Designing an antibody against ThiS

The target is the sulfur carrier protein ThiS from Microbulbifer: MRIFVNGEARIVEGSPDLASLLQQMEYSGETFAVAVNGDFVPRSEYPRTQIQDGDTLDVVAPVVGG

The starting antibody Fv, numbered sequentially along each chain: VH: QVQLVQSGAEVKKPGSSVKVSCKASGGSLNNYLISWVRQAPGQGLEWMGWIYNVIGYTNYAQKFQGRVIITADESSNTAYMELNSLKSEDTAVYYCAKVHYYDKDDDDYTYTWYLDIWGQGTMVTVSS VL: DIVLTQTPLSLPVSLGDQASISCRSSQSLLNSNGNNYLHWYLQKPGQSPKLLIYKASNRASGVPDRFSGSGSGTDFTLKISRVEAEDLGVYFCSQSLKFRTATFGAGTKLELK

In silico complex, binder last:
Amino acid sequence: MRIFVNGEARIVEGSPDLASLLQQMEYSGETFAVAVNGDFVPRSEYPRTQIQDGDTLDVVAPVVGG
Amino acid sequence: QVQLVQSGAEVKKPGSSVKVSCKASGGSLNNYLISWVRQAPGQGLEWMGWIYNVIGYTNYAQKFQGRVIITADESSNTAYMELNSLKSEDTAVYYCAKVHYYDKDDDDYTYTWYLDIWGQGTMVTVSS
Amino acid sequence: DIVLTQTPLSLPVSLGDQASISCRSSQSLLNSNGNNYLHWYLQKPGQSPKLLIYKASNRASGVPDRFSGSGSGTDFTLKISRVEAEDLGVYFCSQSLKFRTATFGAGTKLELK
Repeated sequence: MRIFVNGEARIVEGSPDLASLLQQMEYSGETFAVAVNGDFVPRSEYPRTQIQDGDTLDVVAPVVGG
Repeated sequence: QVQLVQSGAEVKKPGSSVKVSCKASGGSLNNYLISWVRQAPGQGLEWMGWIYNVIGYTNYAQKFQGRVIITADESSNTAYMELNSLKSEDTAVYYCAKVHYYDKDDDDYTYTWYLDIWGQGTMVTVSS
Repeated sequence: DIVLTQTPLSLPVSLGDQASISCRSSQSLLNSNGNNYLHWYLQKPGQSPKLLIYKASNRASGVPDRFSGSGSGTDFTLKISRVEAEDLGVYFCSQSLKFRTATFGAGTKLELK
């Protein structure tokens, strides 16, 4: 499937949940703010948030990325 | 602890461009999401856009799409907002502000997105 | 597009009065995590805005407890239990429900009678 992460297209295998997707993309740590299609997703909902073809993700990690 | 210091007032002619700087001290811009907000004289606040500096990722308000360019320079620890094709209606004070988007006081680290530290503002006057 | 409507636009008070400012959103600002993404800023005369309340009811650091925020969904209120001279200025509500955008109310000017 194709998704967009921070404005860049990414090819992702299968149909992952958001938690699995963040791990595949090597977003480490627990300080991410994530929005899917403009809606912020609480960290506790990552495992229950299914990623669909064409989804747009905004991922921001200021403290860890320092 | 973090401070944002903006460039000085500017007077511009219609049709020209302005580039306002916002220098951070007490922390690196790489750790920030910087927002730009303007306020016309006697008017309310109008959000223009933001930049996630570490990767240069920007989003602009629809009203300013195509006229605004927000950038950042890590080496000078400075963010910039450039507004093109100026009109008299663009006369305003332009603010940069640090976005706080992470609330670690919650057990579950929830998103929060508000402007916690503001620059002093830069007056831009557009007149013929 | 989320529209914030503040009332009143001007609120004349005497020092020591209680003040109440309303912000109404065109869409619910309540996230599934239980938080309302509605914030309040105070802009004192000649100054830049400063954060006052975040997530509807949380006071920012250094904000006196005479300020309180309440509400959920679409209707929010800022209250000042006893107005002091330093509280005069323009109060803005703001929403940040959508990551890519933010909007502000038109502002409420708190001023002396």

All structures and binding effects here are computed, not measured.

Problem: In round 1, what follows from changing heavy-chain Tyr52 to Val, Asp108 to Leu and Tyr111 to Met?

Solution: Binding is predicted to weaken, so the parent sequence, the best design so far, stays. Tyr52 lies against target Val60 and hydrogen-bonds to the Ala61 backbone, Asp108 bonds to target Ser44, and Tyr111 meets target Phe40. The replacements cannot make those side-chain bonds, and the variant's placement is uncertain.

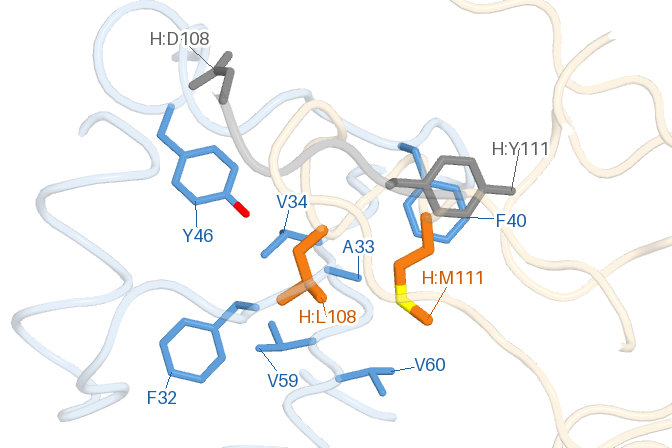
Heavy-chain Tyr111 to Met and Asp108 to Leu overlaid on the parent pose, with old side chains gray, new ones orange and target residues, including Phe40, blue. The close-ups each come from a single predicted structure, whose polar contacts are dashed; the text goes by what most predictions agree on, which may be fewer bonds.

Problem: What about heavy-chain Tyr102 to Asp and Tyr109 to Gln, with light-chain Phe99 to Tyr?

Solution: Predicted binding weakens, without a reliable pose. The tyrosines had touched target Thr31 and Arg43. Phe99 sits against target Ala35, Phe40, Asp58 and Val60, a largely nonpolar patch that may not welcome a hydroxyl.

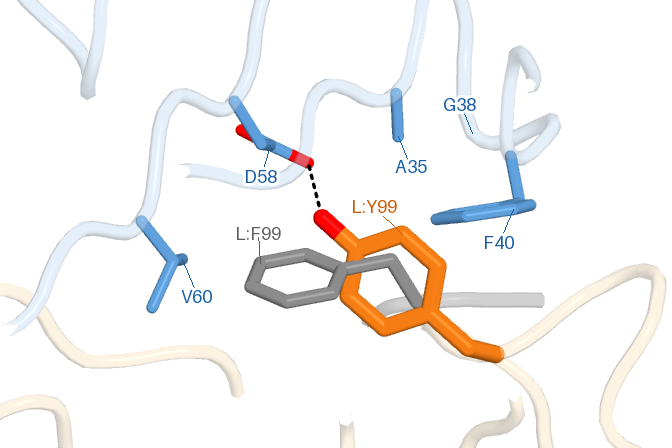
Light-chain Phe99 to Tyr beside target Ala35, Phe40 and Val60.

Problem: How does the design respond to heavy-chain Ile55 to Trp and Tyr57 to Leu?

Solution: The pair is predicted to weaken binding. Both original residues, in CDR-H2, contact target Asn6, and Tyr57 hydrogen-bonds to target Asp58. Leucine cannot supply that bond, though the new contacts are unresolved.

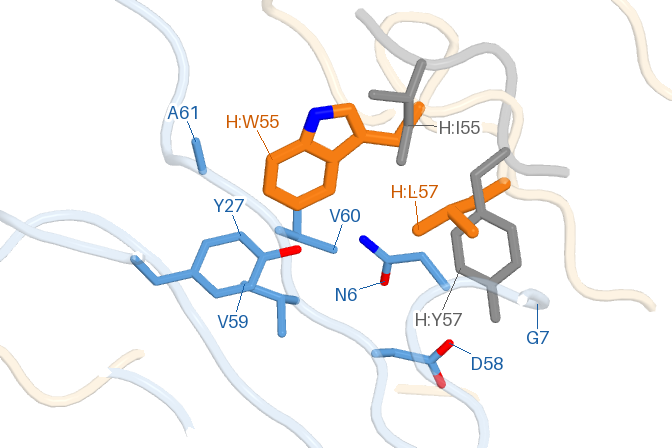
Heavy-chain Tyr57 to Leu and Ile55 to Trp near target Asn6 and Asp58.

Problem: What do heavy-chain Asn31 to Ile and Tyr111 to Pro do?

Solution: Predicted binding is about unchanged, and the parent sequence stays. Asn31 has no lasting contact to lose, but Tyr111 rests against target Phe40. The uncertain pose does not explain why proline costs so little.

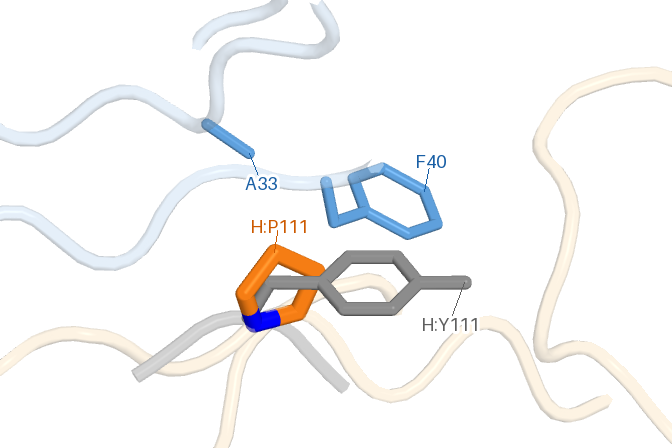
Heavy-chain Tyr111 to Pro near target Ala33 and Phe40.

Problem: What if heavy-chain Asn31 to Ile comes with Tyr57 to Glu and light-chain Lys98 to Phe?

Solution: Weaker binding is predicted, with no dependable pose. Glutamate would put a negative charge near target Asp58, and phenylalanine cannot keep Lys98's salt bridge to target Asp39. Either could contribute.

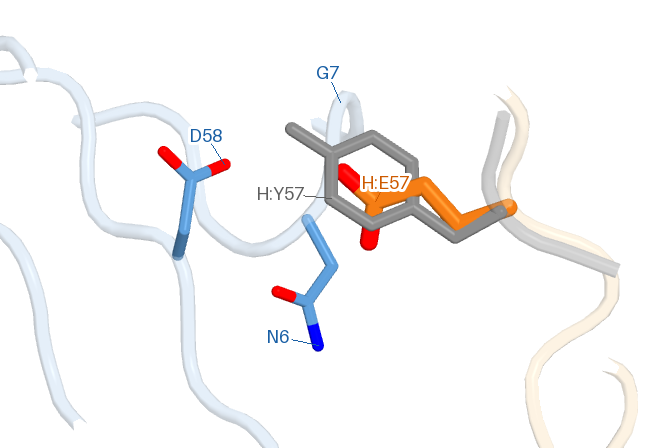
Heavy-chain Tyr57 to Glu overlaid on the parent pose near target Asn6 and Asp58.

Problem: How do heavy-chain His100 to Ala and Tyr102 to Trp fare?

Solution: They are predicted to strengthen binding, giving a new parent sequence. His100 had no stable contact and Tyr102 met target Thr31; now Ala100 grazes target Val63 to Gly65, and Trp102 brushes Gly65. The pose shifts, and light-chain Asn33 leaves target Pro42. Heavy-chain Tyr101 gains target Phe40 and Val63, including a backbone hydrogen bond to Val63, so the benefit may be indirect.

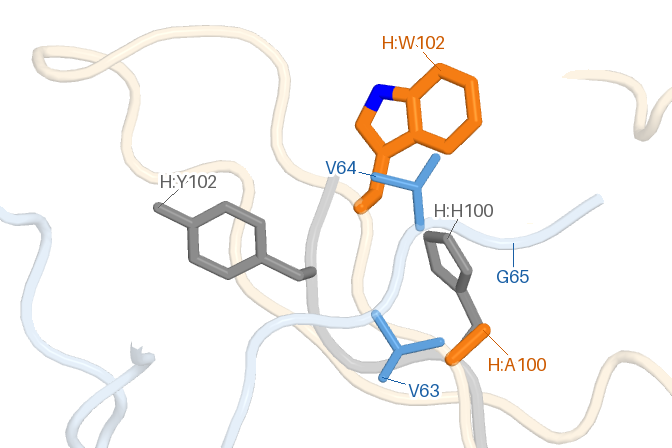
Heavy-chain Tyr102 to Trp and His100 to Ala near target Val63 to Gly65, with the old binder overlaid on the new pose.

Problem: What comes of heavy-chain Ile55 to His and Tyr101 to Phe, plus light-chain Phe99 to His?

Solution: Binding is predicted to weaken sharply, and the pose is uncertain. Ile55 had met target Asn6, while Tyr101 and Phe99 shared target Phe40 and Val60. Polar histidine may suit that greasy surface poorly.

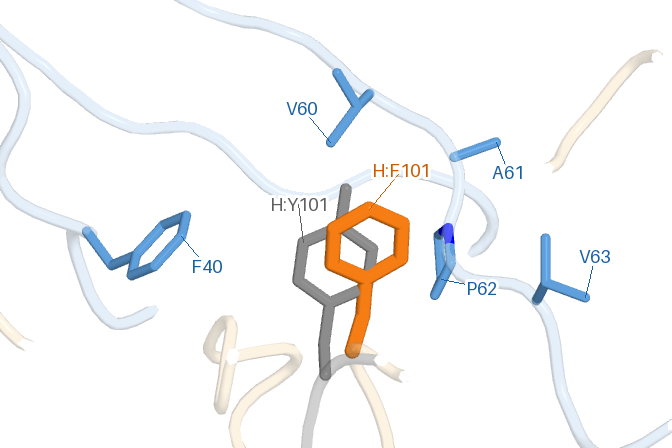
Heavy-chain Tyr101 to Phe beside target Phe40 and Val60 to Val63.

Problem: What happens with heavy-chain Tyr57 to Phe and Asp106 to Leu, and light-chain Leu97 to Lys?

Solution: Predicted binding is much weaker, with no trustworthy placement. Asp106 had no regular contact, and Leu97 only skimmed target Gly38 and Asp39. Phenylalanine lacks the hydroxyl Tyr57 offers target Asp58, making that bond a plausible loss.

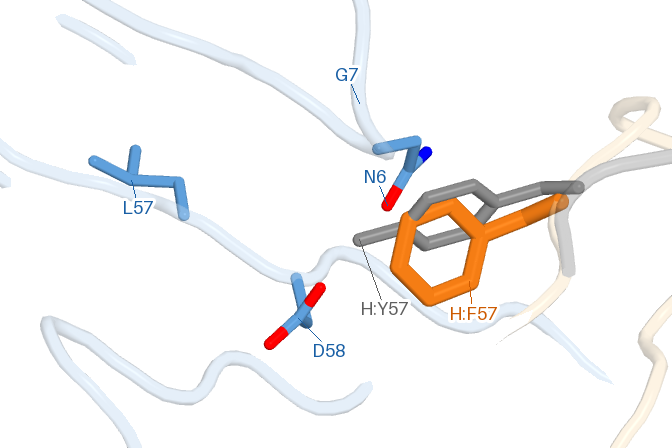
Heavy-chain Tyr57 to Phe near target Asn6, Gly7 and Asp58.

Problem: Where do heavy-chain Leu33 to Met, Tyr101 to Leu and Asp108 to Leu lead?

Solution: Together they are predicted to weaken binding. Leu33 had touched target Val60, Tyr101 covered target Phe40 and Val60 to Val63, and Asp108 grazed target Pro42. Without a clear pose, the cause remains open.

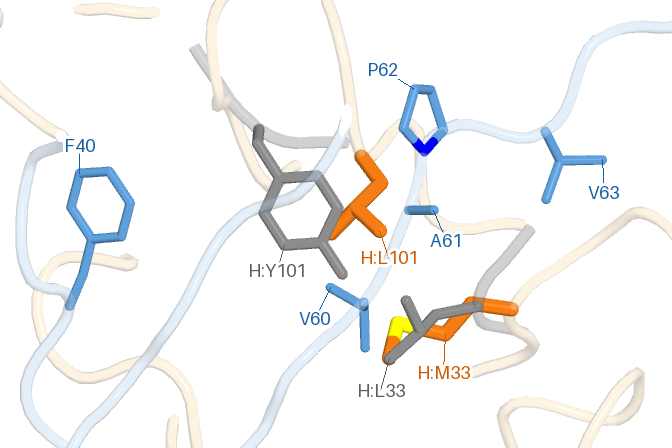
Heavy-chain Tyr101 to Leu and Leu33 to Met near target Phe40, Val60 and Pro62.

Problem: What is the effect of heavy-chain Tyr52 to Phe with Asp106 to Thr?

Solution: The pair is predicted to weaken binding greatly and leaves the pose unsettled. Asp106 holds no persistent contact, so suspicion falls on Tyr52. Phenylalanine could still cover target Val60, but cannot bond to the Ala61 backbone.

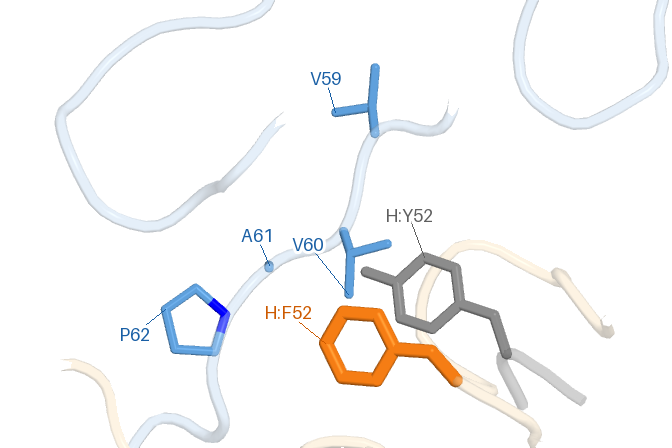
Heavy-chain Tyr52 to Phe beside target Val60 and Ala61.

Problem: What about returning heavy-chain Trp102 to Tyr, alongside Lys104 to Glu and light-chain Lys98 to Ser?

Solution: Predicted binding strengthens, and this becomes the parent sequence. Where Trp102 only brushed target Gly65, Tyr102 lies against target Pro62 and Val64. Glu104 reaches Val64 too, whereas lysine had no lasting contact. Ser98 gives up the salt bridge to target Asp39 and just skims Gly38, which light-chain Arg100 now contacts. The added packing may outweigh the lost charge pair.

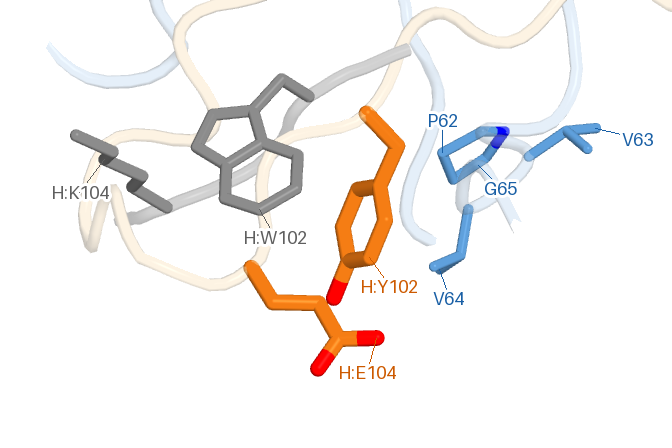
Heavy-chain Trp102 to Tyr and Lys104 to Glu near target Pro62 and Val64.

Problem: How do heavy-chain Tyr32 to Asn, Tyr52 to His and Tyr101 to Lys compare?

Solution: Much weaker binding is predicted, without a credible pose. These tyrosines line the target's Val60 to Val63 stretch, with Tyr52 and Tyr101 bonding to its backbone. Smaller polar or charged side chains probably cover this nonpolar surface less well.

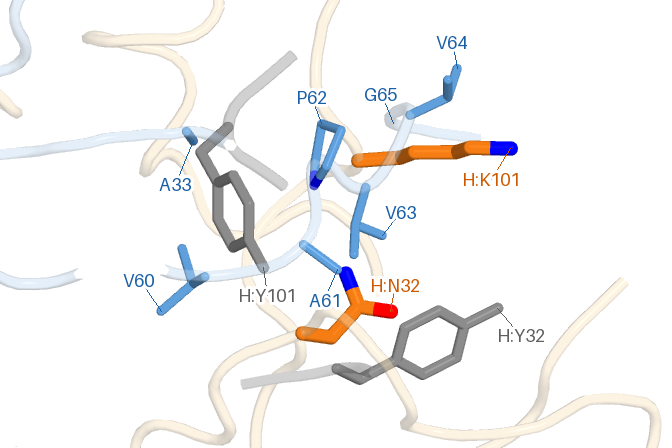
Heavy-chain Tyr101 to Lys and Tyr32 to Asn overlaid on the parent pose near target Val60 to Val63.

Problem: What follows from heavy-chain Tyr102 to Trp with light-chain Ser61 to His and Ser98 to Ile?

Solution: The set is predicted to weaken binding markedly, and its placement is unclear. Tyr102 had met target Pro62 and Val64, while the serines grazed target Gly66 and Gly38, respectively. Crowding is possible, though Trp102 was tolerated earlier.

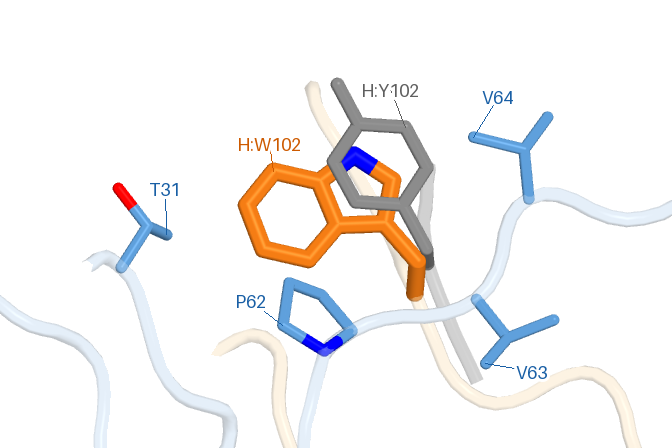
Heavy-chain Tyr102 to Trp overlaid on the parent pose near target Pro62 and Val64.

Problem: What do heavy-chain Ile55 to His, Tyr102 to Phe and Thr112 to Met do?

Solution: Predicted binding falls steeply. The old residues met target Asn6, Pro62 and Val64, and, lightly, Phe40; none of the replacements keeps a stable contact. Light-chain Asn31 gains target Pro42, but heavy-chain Asn31, Glu104 and Tyr111 lose contacts, suggesting a broader loosening.

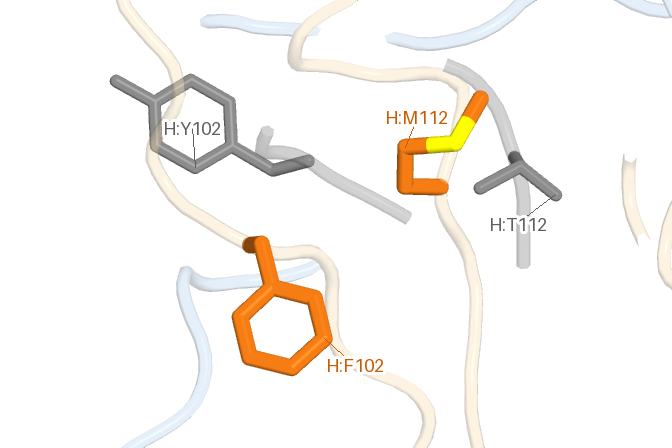
Heavy-chain Tyr102 to Phe and Thr112 to Met, with the old binder overlaid on the new pose and no target residue near enough to draw.

Problem: What happens with heavy-chain Tyr101 to Asn and light-chain Phe99 to Ile?

Solution: Binding is predicted to weaken substantially. Asn101 keeps only target Pro62, losing the bonds to target Ala61 and Val63. Ile99 retains its backbone bond to target Gly38, but both positions let go of target Phe40. The pose shifts, and new contacts, including heavy-chain Thr110 with Phe40, apparently cannot compensate.

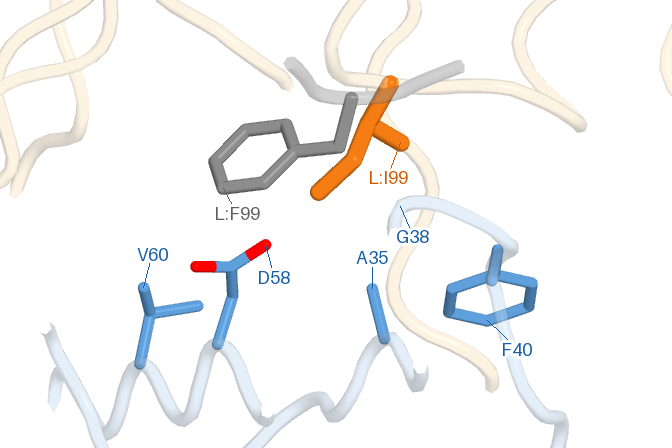
Light-chain Phe99 to Ile near target Ala35, Gly38 and Phe40.

Problem: What if heavy-chain Tyr101 to Leu accompanies light-chain Tyr37 to Ala and Asn58 to Thr?

Solution: The trio is predicted to strengthen binding and becomes the parent sequence. Leu101 drops tyrosine's hydrogen bonds but keeps target Phe40 and Pro62. Neither light-chain position has lasting target contact, before or after. The pose shifts: heavy-chain Tyr102 leaves Pro62, while Tyr109 gains target Phe32 and a bond to the Thr31 backbone. This rearrangement may explain the gain, but Leu101 also appeared in round 9's weaker prediction, so its context probably matters.

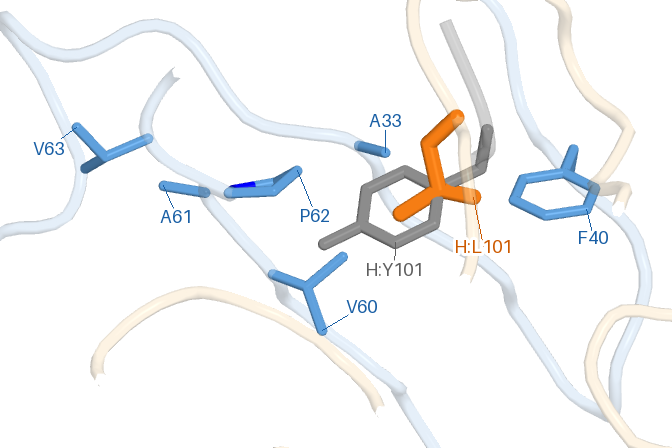
Heavy-chain Tyr101 to Leu beside target Phe40 and Pro62.

Problem: How do heavy-chain Tyr57 to Thr and Trp113 to Pro, with light-chain Arg100 to Gly, fare?

Solution: Far weaker binding is predicted, with no reliable pose. The substitutions remove Tyr57's hydrogen bond and Arg100's salt bridge to target Asp58, along with Trp113's ring against target Phe40.

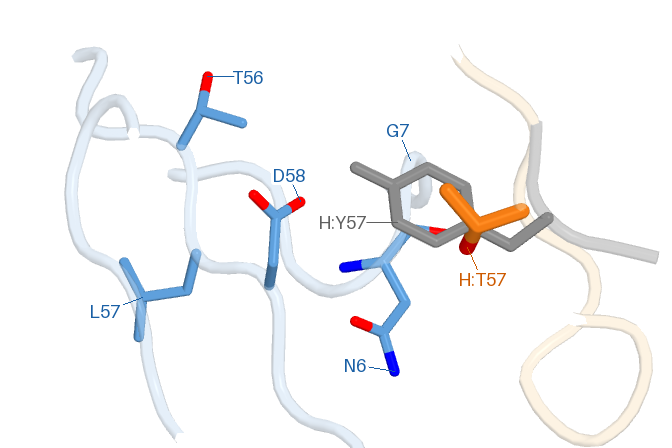
Heavy-chain Tyr57 to Thr overlaid on the parent pose near target Asn6 and Asp58.

The best design comes from round 16: VH: QVQLVQSGAEVKKPGSSVKVSCKASGGSLNNYLISWVRQAPGQGLEWMGWIYNVIGYTNYAQKFQGRVIITADESSNTAYMELNSLKSEDTAVYYCAKVALYDEDDDDYTYTWYLDIWGQGTMVTVSS VL: DIVLTQTPLSLPVSLGDQASISCRSSQSLLNSNGNNALHWYLQKPGQSPKLLIYKASTRASGVPDRFSGSGSGTDFTLKISRVEAEDLGVYFCSQSLSFRTATFGAGTKLELK

It carries heavy-chain His100 to Ala, Tyr101 to Leu and Lys104 to Glu, and light-chain Tyr37 to Ala, Asn58 to Thr and Lys98 to Ser. Its interface is confidently modelled, and predicted binding is far stronger than at the start.

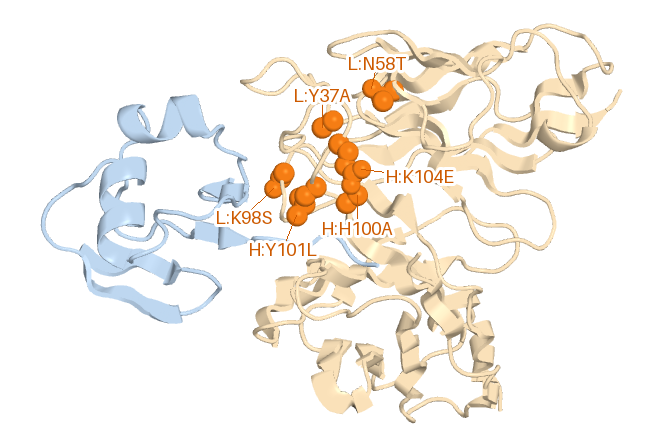
The final complex, with the target pale blue, the binder pale orange and substituted side chains as orange spheres.

The predictions favor nonpolar cover for target Ala35, Phe40, Val60 and Pro62, supplied by light-chain Phe99 and heavy-chain Leu33, Leu101, Tyr111 and Trp113. They also favor polar partners at the edges: heavy-chain Tyr57 and light-chain Arg100 for target Asp58, and heavy-chain Tyr52 and Tyr109 for the backbones of target Ala61 and Thr31. Light-chain Ser98 and the Phe99 backbone bond to target Gly38, while heavy-chain Ile55 meets target Asn6.

Every round tests substitutions together, so individual preferences remain inferences. Still, the predictions favor keeping the hydroxyls of heavy-chain Tyr52 and Tyr57 and the ring of light-chain Phe99, and avoiding lysine or asparagine at heavy-chain position 101.